Q: What chemical problem does this site pose? The target is a pentapeptide repeat-containing protein from Halococcaceae, and the binder is a small protein of 82 residues built from four helices.
Target sequence: MDGAYLPNVSIGSSLSFADCTLRNACLTNATLRNADCSRADLSRANCTGCDFSDSVLDATCLDRATLDGADLSHVSGAEVTLVGATLVGADLSHARFEDADLSDAD
Starting binder: QSPEGAAEIALELKETNFRRIEEAGLGDKNDQTIKDIRDIFDDLVEKAKKNDDAAKALDDAADKIKAKLKNRPEIRKIILKD

Modelled complex:
């Protein structure tokens, strides 16, 4: 669902977001702590200030996404793509980005 | 336009999770558990249209789904985070 708009919402539910299509979604300041976002398409999403801490982002597409100020601490991000994404001020403490593609990321 | 985003996310959750269920070969239309979960997702979509309670609606739906899936680990591992 391109263009979904869900700012300032806590969605730390147990429901899996694996394989979801959330291109261009507005998720500013959303809480996705400890979420399963495996293989999700978050390309061009606005994730400014999002809490993704402890989440699974394996094979997630975040190309061109805005992750400025996001909390990506303790994230599993094997094969995540972040081509052209911005991550100014993001917290990547203890994140694991095995085989990730960060071409042109800021 | 902005308030409808929660409903779009809820619908995407429903469609994606049922697609994954069918891909795993578990989408029998006569399976009462599958029917019950579909009803829970349909209720979630309707509640998400009301915007103010989207996060609570997601938590409530997850709790109901957990209850329906306690004896169905093969479906549980598809829809719920461990």

A: The site is a run of target loops where oily and polar surface are interleaved. Leu6, Leu15, Phe17 and Leu22 want nonpolar partners, while Ser14, Ser16 and Thr21 offer backbone groups that want hydrogen bonds. Asp19 and Asp36 are acidic, and Arg39 is basic. A binder has to satisfy all of this at once. In the starting model, binder helix 1 covers much of the site: Ile9 sits against target Ala4, Leu6 and Leu22, and Arg20 forms a salt bridge with Asp19, though close to the like charge of Arg39. Everything here, structures and outcomes alike, is computed by a model that scores predicted interfaces; nothing is measured.

Q: Take helix 3 of the binder first. What happens with p.Ala55Arg and p.Ala62Met together?

A: The pair is predicted to bind worse, so the starting design remains the current lead. There, Ala55 rests on target Val9 and Ala62 on Leu15. The model doesn't settle on a placement for the variant, so its new contacts can't be read. Both changes put a larger side chain where a small one fits, and crowding may be the reason, but the two aren't separated.

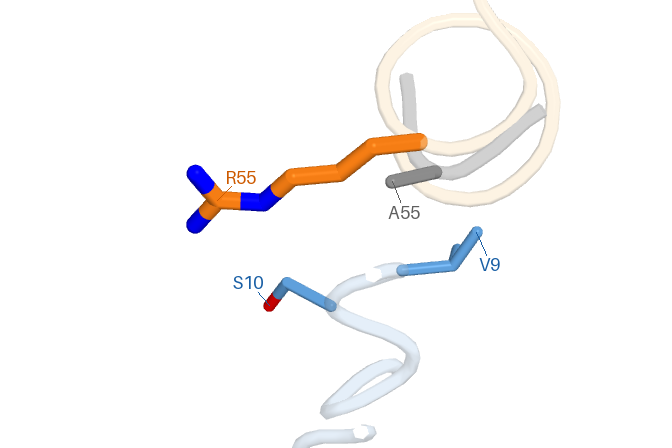
Binder change p.Ala55Arg laid onto the earlier design's pose, with the old side chain in gray, the new one in orange, and target Val9 and Ser10 in blue. The close-ups each come from a single predicted structure, whose polar contacts are dashed; only those that persist from model to model count as bonds in the text.

Q: Next is a variant with four changes: p.Gly5Ala and p.Asn17Tyr in helix 1, p.Leu44Ile in helix 2, and p.Ile79Arg in helix 4.

A: It underperforms in silico, and the current lead stays. In that lead, the Asn17 side chain hydrogen-bonds to the backbone of target Ser16, and Ile79 bonds to the same residue backbone to backbone. Gly5 only grazes Ala4, and Leu44 has no lasting contact with the target. The variant's own interface isn't predicted with confidence, and with four changes at once none can be singled out.

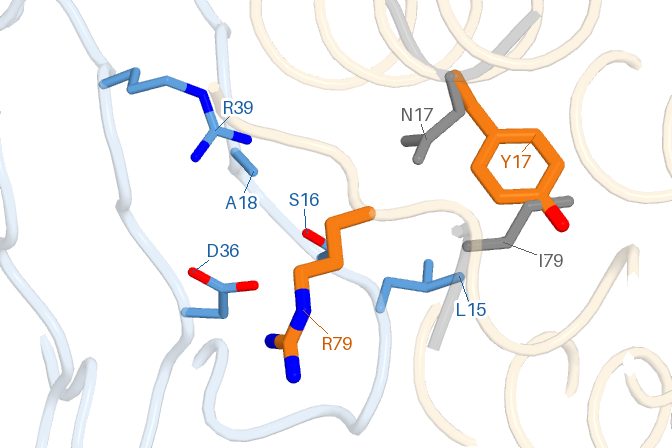
Binder changes p.Ile79Arg and p.Asn17Tyr laid onto the earlier design's pose, near target Leu15, Ser16, Ala18, Asp36 and Arg39.

Q: Now p.Thr16Ala in helix 1 with p.Lys81Arg in the loop near the binder's C-terminus.

A: This variant comes out ahead in the prediction, and both changes are carried forward. Thr16 touches target Asp19 and Cys20; Ala16 keeps only Cys20. Lys81 and Arg81 both hold a backbone-to-backbone hydrogen bond with Ser14 and lie against Asn34, Ala35 and Asp36, but the lysine's side-chain hydrogen bonds to Asn34 disappear. Elsewhere, binder Arg20 now touches Ala18. On contacts alone the gain isn't obvious, and the pair isn't separated.

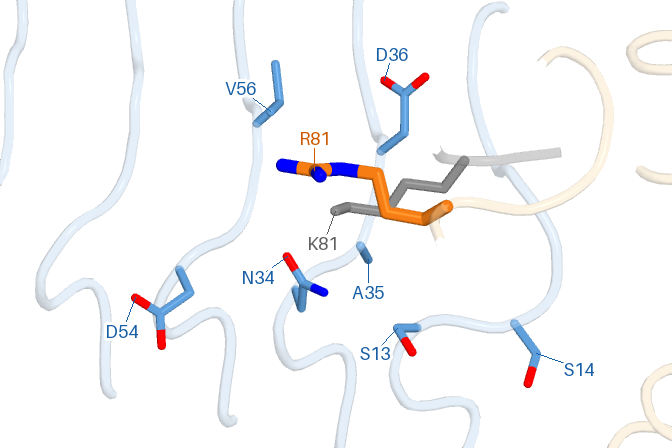
Binder change p.Lys81Arg beside target Ser13, Ser14, Asn34, Ala35, Asp36, Asp54 and Val56.

Q: What about p.Ile9Asp in helix 1 with p.Ala62Leu in helix 3?

A: The combination is predicted to be strongly damaging, and the current lead is unchanged. Ile9 lies against target Ala4, Leu6 and Leu22, and Ala62 against Leu15. No reliable placement comes out for the variant. A charged aspartate is a poor match for that nonpolar pocket, which may account for much of the loss, though Leu62 could contribute too.

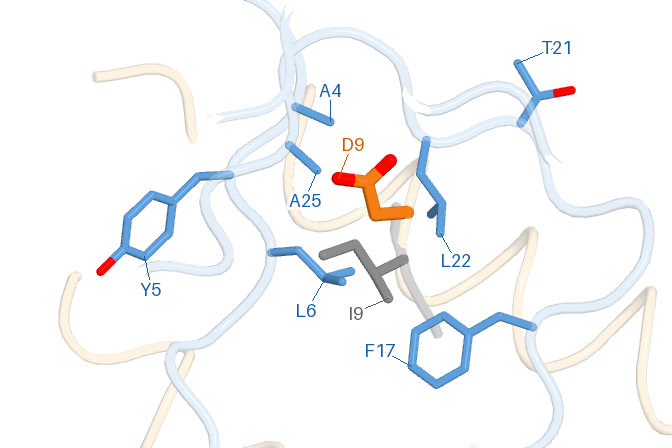
Binder change p.Ile9Asp among target Ala4, Tyr5, Leu6, Phe17, Thr21, Leu22 and Ala25.

Q: Staying in helix 1, consider p.Glu12Lys with p.Ala16Pro.

A: The variant falls behind in the prediction and isn't kept. Glu12 touches target Met1, Cys20 and Thr21, and its side chain bonds to the backbone of Thr21. Lys12 keeps that bond but touches Met1 and Leu22 instead. Pro16 still meets Cys20 and adds Asp19. Binder Arg81 gains a hydrogen bond to the backbone of Asp54, while Arg20 loses Ala18 and Ala55 loses Val9. These mixed exchanges don't clearly explain the result, nor show which change matters more.

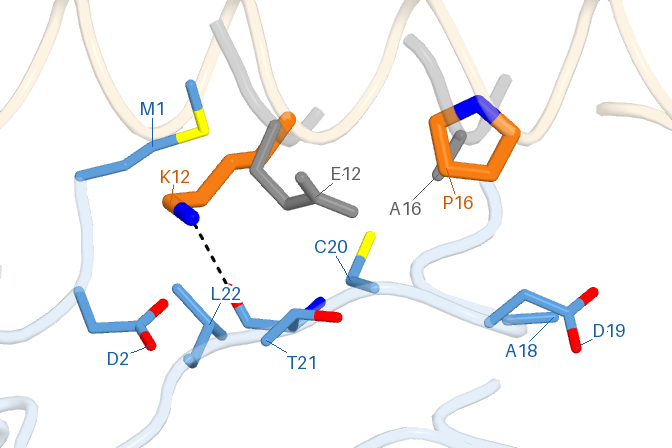
Binder changes p.Glu12Lys and p.Ala16Pro near target Met1, Asp2, Ala18, Asp19, Cys20, Thr21 and Leu22.

Q: And p.Ala6Gly in helix 1 with p.Arg81Leu in the C-terminal loop?

A: Predicted binding is worse, so Ala6 and Arg81 stay. Ala6 makes only slight contact with target Tyr5 and Leu6. Arg81 does more: a backbone-to-backbone bond with Ser14, plus contact with Asn34, Ala35 and Asp36. The model gives no trustworthy contacts for the variant. Leucine is nonpolar and suits the polar Asn34 and Asp36 poorly, a plausible cause that the paired change at position 6 leaves unproven.

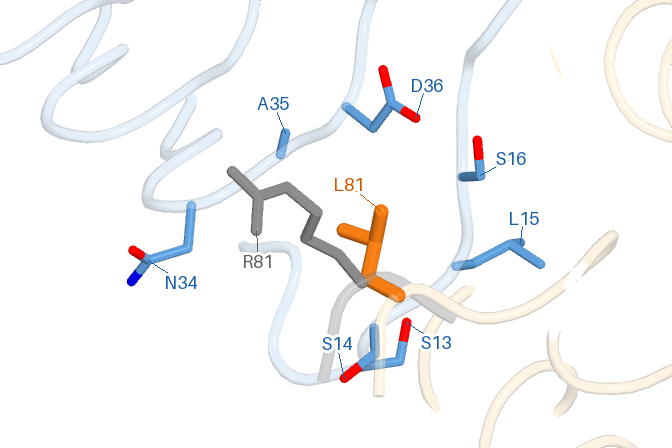
Binder change p.Arg81Leu beside target Ser13, Ser14, Leu15, Ser16, Asn34, Ala35 and Asp36.

Q: Here is a single change in helix 1: p.Asn17Leu.

A: It is predicted to be damaging, and because it is alone, the loss belongs to it. In the current lead, the Asn17 side chain hydrogen-bonds to the backbone of target Ser16. Leucine has no polar group in its side chain to replace that bond, which probably matters here. The variant's pose is too uncertain to show more, and Asn17 is retained.

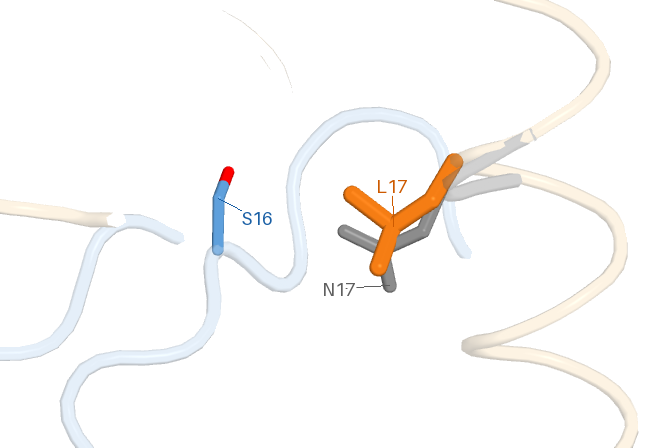
Binder change p.Asn17Leu beside target Ser16.

Q: How do p.Glu8Phe in helix 1 and p.Ala55Ser in helix 3 fare together?

A: They are predicted to be advantageous, and both join the current lead. Glu8 scarcely meets target Met1, Asp2 and Ala4, whereas Phe8 lies firmly against Met1. Ala55 contacts Val9; Ser55 instead contacts Ser10 and hydrogen-bonds to its backbone through the side chain. At the binder's N-terminus, Gln1 now reaches Leu6, and Ser2 pairs backbone to backbone with Tyr5. An oily partner for Met1 and a small polar one for Ser10 both make chemical sense, but the credit can't be divided.

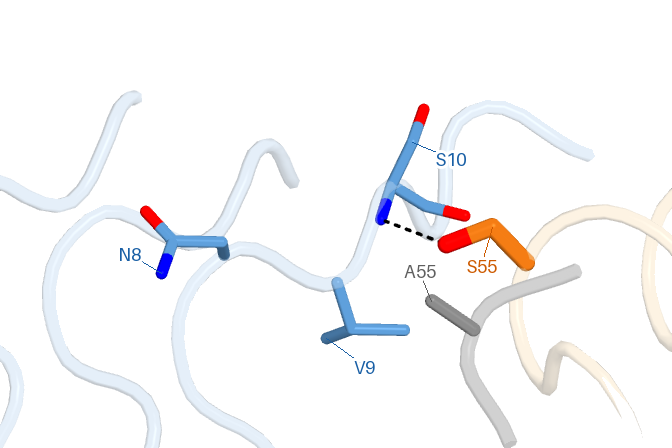
Binder change p.Ala55Ser near target Asn8, Val9 and Ser10.

Q: Consider p.Ile9Leu in helix 1 with p.Ala62Trp in helix 3.

A: This one comes out far behind in the prediction, and neither change is carried forward. Ile9 occupies the nonpolar pocket of target Ala4, Leu6 and Leu22, and Ala62 sits on Ser13 and Leu15. The model can't place the variant confidently. Leucine is about as large and as oily as isoleucine, so the much bulkier Trp62 is the likelier culprit, though this variant alone can't prove it.

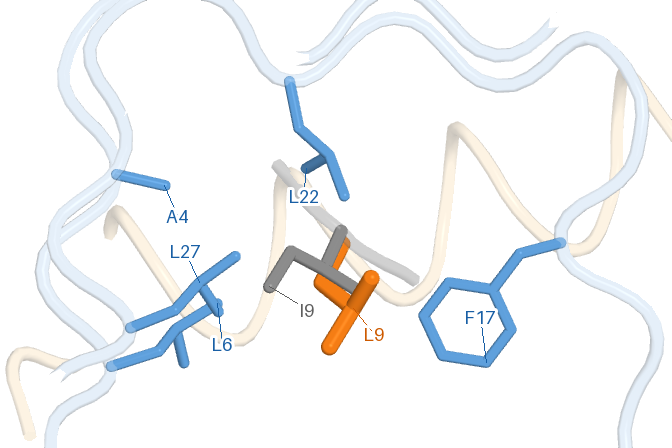
Binder change p.Ile9Leu among target Ala4, Leu6, Phe17, Leu22 and Leu27.

Q: What does p.Ser2Lys in the N-terminal loop do alongside p.Ile79Pro in helix 4?

A: Together they are predicted to bind much worse, and the lead keeps Ser2 and Ile79. Both residues work through their backbones, Ser2 with target Tyr5 and Ile79 with Ser16. No dependable pose emerges for the variant. Proline's ring limits backbone hydrogen bonding, so the bond to Ser16 may be lost, but the share owed to Lys2 is unknown.

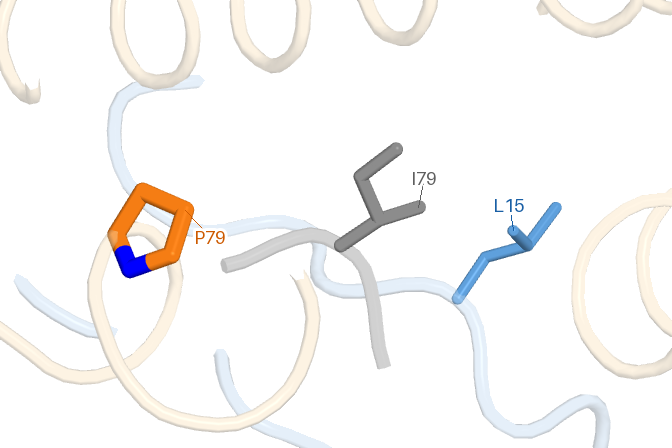
Binder change p.Ile79Pro laid onto the earlier design's pose, near target Leu15.

Q: Now p.Ile9Leu appears with a different partner, p.Arg81His.

A: The pair outperforms the current lead in silico by a large margin, and both changes are kept. Leu9 holds on to target Leu6 and Leu22 and exchanges Ala4 for Phe17. His81 preserves the backbone-to-backbone bond with Ser14 and lies against Asn34, Ala35 and Asp36, but gives up the arginine's side-chain bonds to Asn34 and to the backbones of Asn34 and Ala35. Glu12 also loses its contact with Cys20. Leucine meeting the oily Phe17 is a reasonable part of the explanation; how much comes from His81 is open.

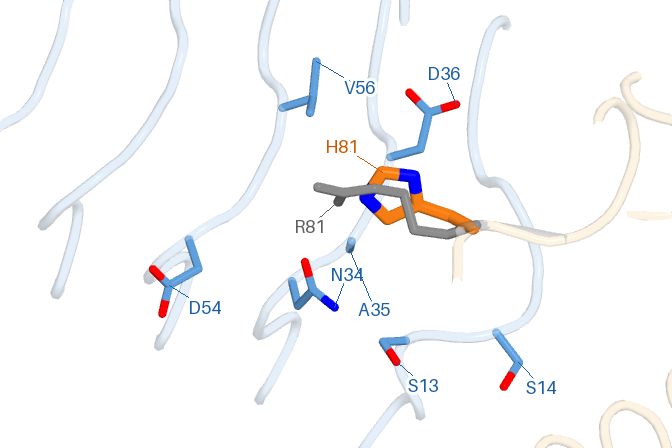
Binder change p.Arg81His beside target Ser13, Ser14, Asn34, Ala35, Asp36, Asp54 and Val56.

Q: Another change on its own: p.Ser2Leu, in the N-terminal loop.

A: It is predicted to bind worse, so serine stays. Leu2 still touches target Tyr5, but the backbone-to-backbone bond with Tyr5 is gone, and neighboring Gln1 lets go of Leu6. Binder Phe41 gains contact with Leu15, which evidently doesn't compensate. The larger, oily side chain may disturb how this end of the binder settles.

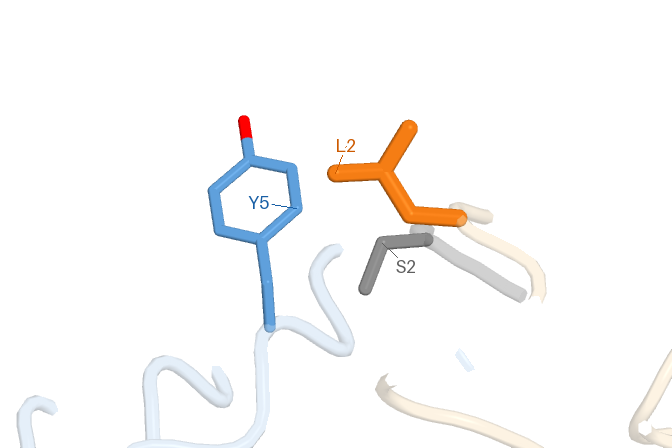
Binder change p.Ser2Leu beside target Tyr5.

Q: Four changes again: p.Ser2Pro in the N-terminal loop, p.Asn17His in helix 1, p.Lys66Asn in helix 3 and p.Ile79Met in helix 4.

A: The set is predicted to be severely damaging, and none of it is carried forward. Pro2 loses its hold on target Tyr5, and Met79 only brushes Ser16 without the backbone bond. His17 keeps its side-chain bond to the Ser16 backbone and adds contact with Leu15 and Ser16, while Asn66, like Lys66, bonds to Ser14. The whole pose shifts: Gln1 drops Leu6 and Val9, and Phe8 drops Leu22, although Glu12 and Phe41 gain contacts. The lost backbone bonds are suspects, not proven causes.

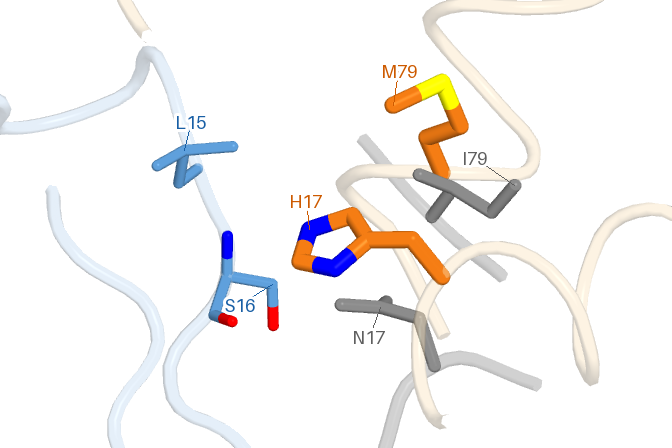
Binder changes p.Asn17His and p.Ile79Met near target Leu15 and Ser16.

Q: What of p.Ile37Val in helix 2, p.Leu58Val and p.Asp59Asn in helix 3, and p.Ile78Leu in helix 4?

A: This variant comes out ahead in the prediction, and all four changes enter the current lead. Leu58 lightly touches target Ile11 and Leu15; Val58 packs properly against Ile11. Asp59 merely grazes Gly12, whereas the Asn59 side chain hydrogen-bonds to the backbones of Ser10 and Gly12. Position 37 touches nothing on the target before or after, and position 78 loses only a faint contact with Ser16. Phe41 gains Leu15, and Lys66 loses its bond to Ser14. Uncharged, polar asparagine seems well suited to these backbone groups, but the four changes aren't separated.

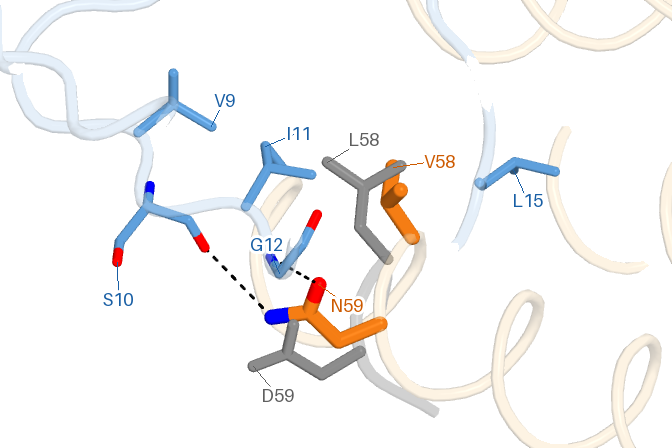
Binder changes p.Asp59Asn and p.Leu58Val near target Val9, Ser10, Ile11, Gly12 and Leu15.

Q: Next, p.Leu13Val in helix 1 with p.Val58Met in helix 3.

A: The variant underperforms the current lead in silico, so Leu13 and Val58 remain. Leu13 spans target Leu15, Phe17 and Cys20; the smaller Val13 no longer reaches Cys20. Met58 leaves Ile11 for Leu15 and Phe17. Ala62 and Lys66 pick up contacts, but Asn59 loses its bond to the Ser10 backbone. Lost reach at position 13 may contribute, though the two changes can't be told apart.

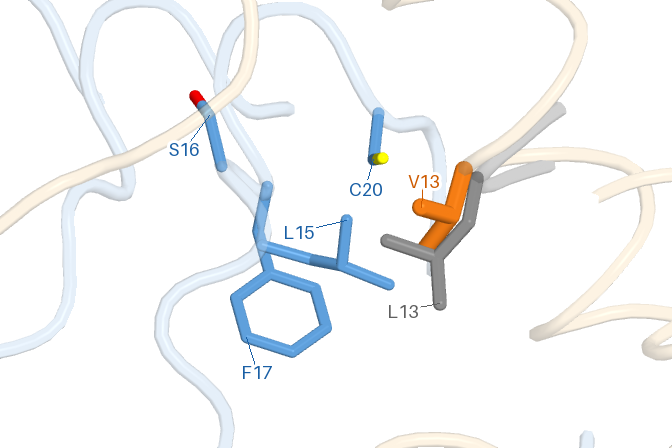
Binder change p.Leu13Val near target Leu15, Ser16, Phe17 and Cys20.

Q: And p.Ala62Gly alone, in helix 3?

A: It is predicted to be advantageous, and as a lone change it earns the credit. It is carried forward. Its direct contacts hardly explain why: Ala62 lightly touches target Leu15, and Gly62 lightly touches Ser13. Glu12, over in helix 1, regains Cys20. The small size of glycine may simply suit a tight spot.

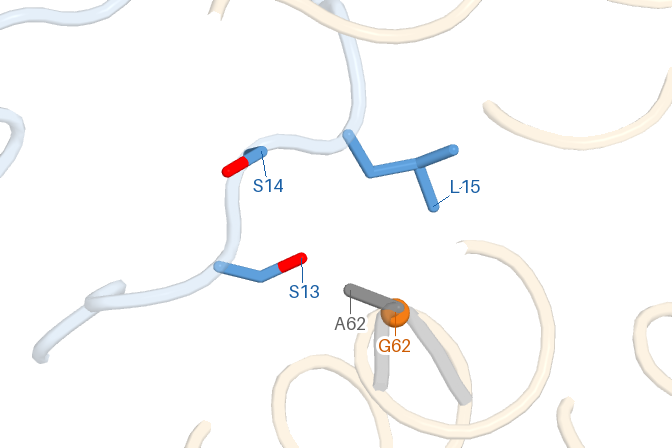
Binder change p.Ala62Gly beside target Ser13, Ser14 and Leu15.

Q: Where does that leave the design as a whole?

A: The variant with Gly62 is the overall best, and it is predicted to bind far better than the starting design. It combines Phe8, Leu9, Ala16, Val37, Ser55, Val58, Asn59, Gly62, Leu78 and His81.
Final binder: QSPEGAAFLALELKEANFRRIEEAGLGDKNDQTIKDVRDIFDDLVEKAKKNDDASKAVNDAGDKIKAKLKNRPEIRKLILHD

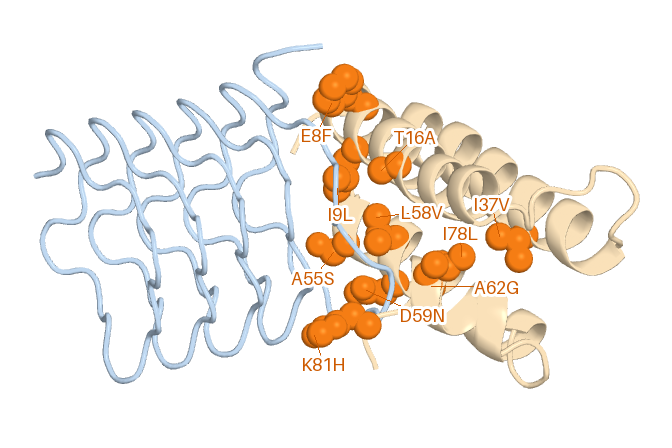
The whole final complex, with the target in pale blue, the binder in pale orange, and the side chains that differ from the start as orange spheres.

Q: So what does this target want from a binder, as far as the predictions go?

A: They favor an oily face on helix 1. Position 9 needs a nonpolar side chain: leucine sits in the best design against Leu6, Phe17 and Leu22, while aspartate appears only in a strongly damaging pair. Phe8 on Met1 and Leu13 on Phe17 and Cys20 extend that face. Between them, Glu12 and Asn17 reach the backbones of Thr21 and Ser16 with their side chains. Asn17 is best left alone, since leucine there is damaging by itself. Arg20, never varied, keeps its salt bridge with Asp19.

Helix 3 calls for small or polar residues: Ser55 and Asn59 for the loop backbone around Ser10 and Gly12, and a compact Val58 for Ile11. At position 62, glycine helps on its own, while methionine, leucine and tryptophan occur only in losing pairs, so bulk there is best avoided.

At the edges, the backbone does much of the work. Ser2 pairs with Tyr5, and replacing it with leucine alone is damaging. Ile79 pairs with Ser16, and every variant that replaces it loses, though always in company. Position 81 pairs with Ser14 and seems to prefer a polar side chain near Asn34 and Asp36: arginine and then histidine arrive in winning pairs, leucine in a losing one. Those shared changes remain suggestions until each is tested alone, and whether the final design truly binds is unknown.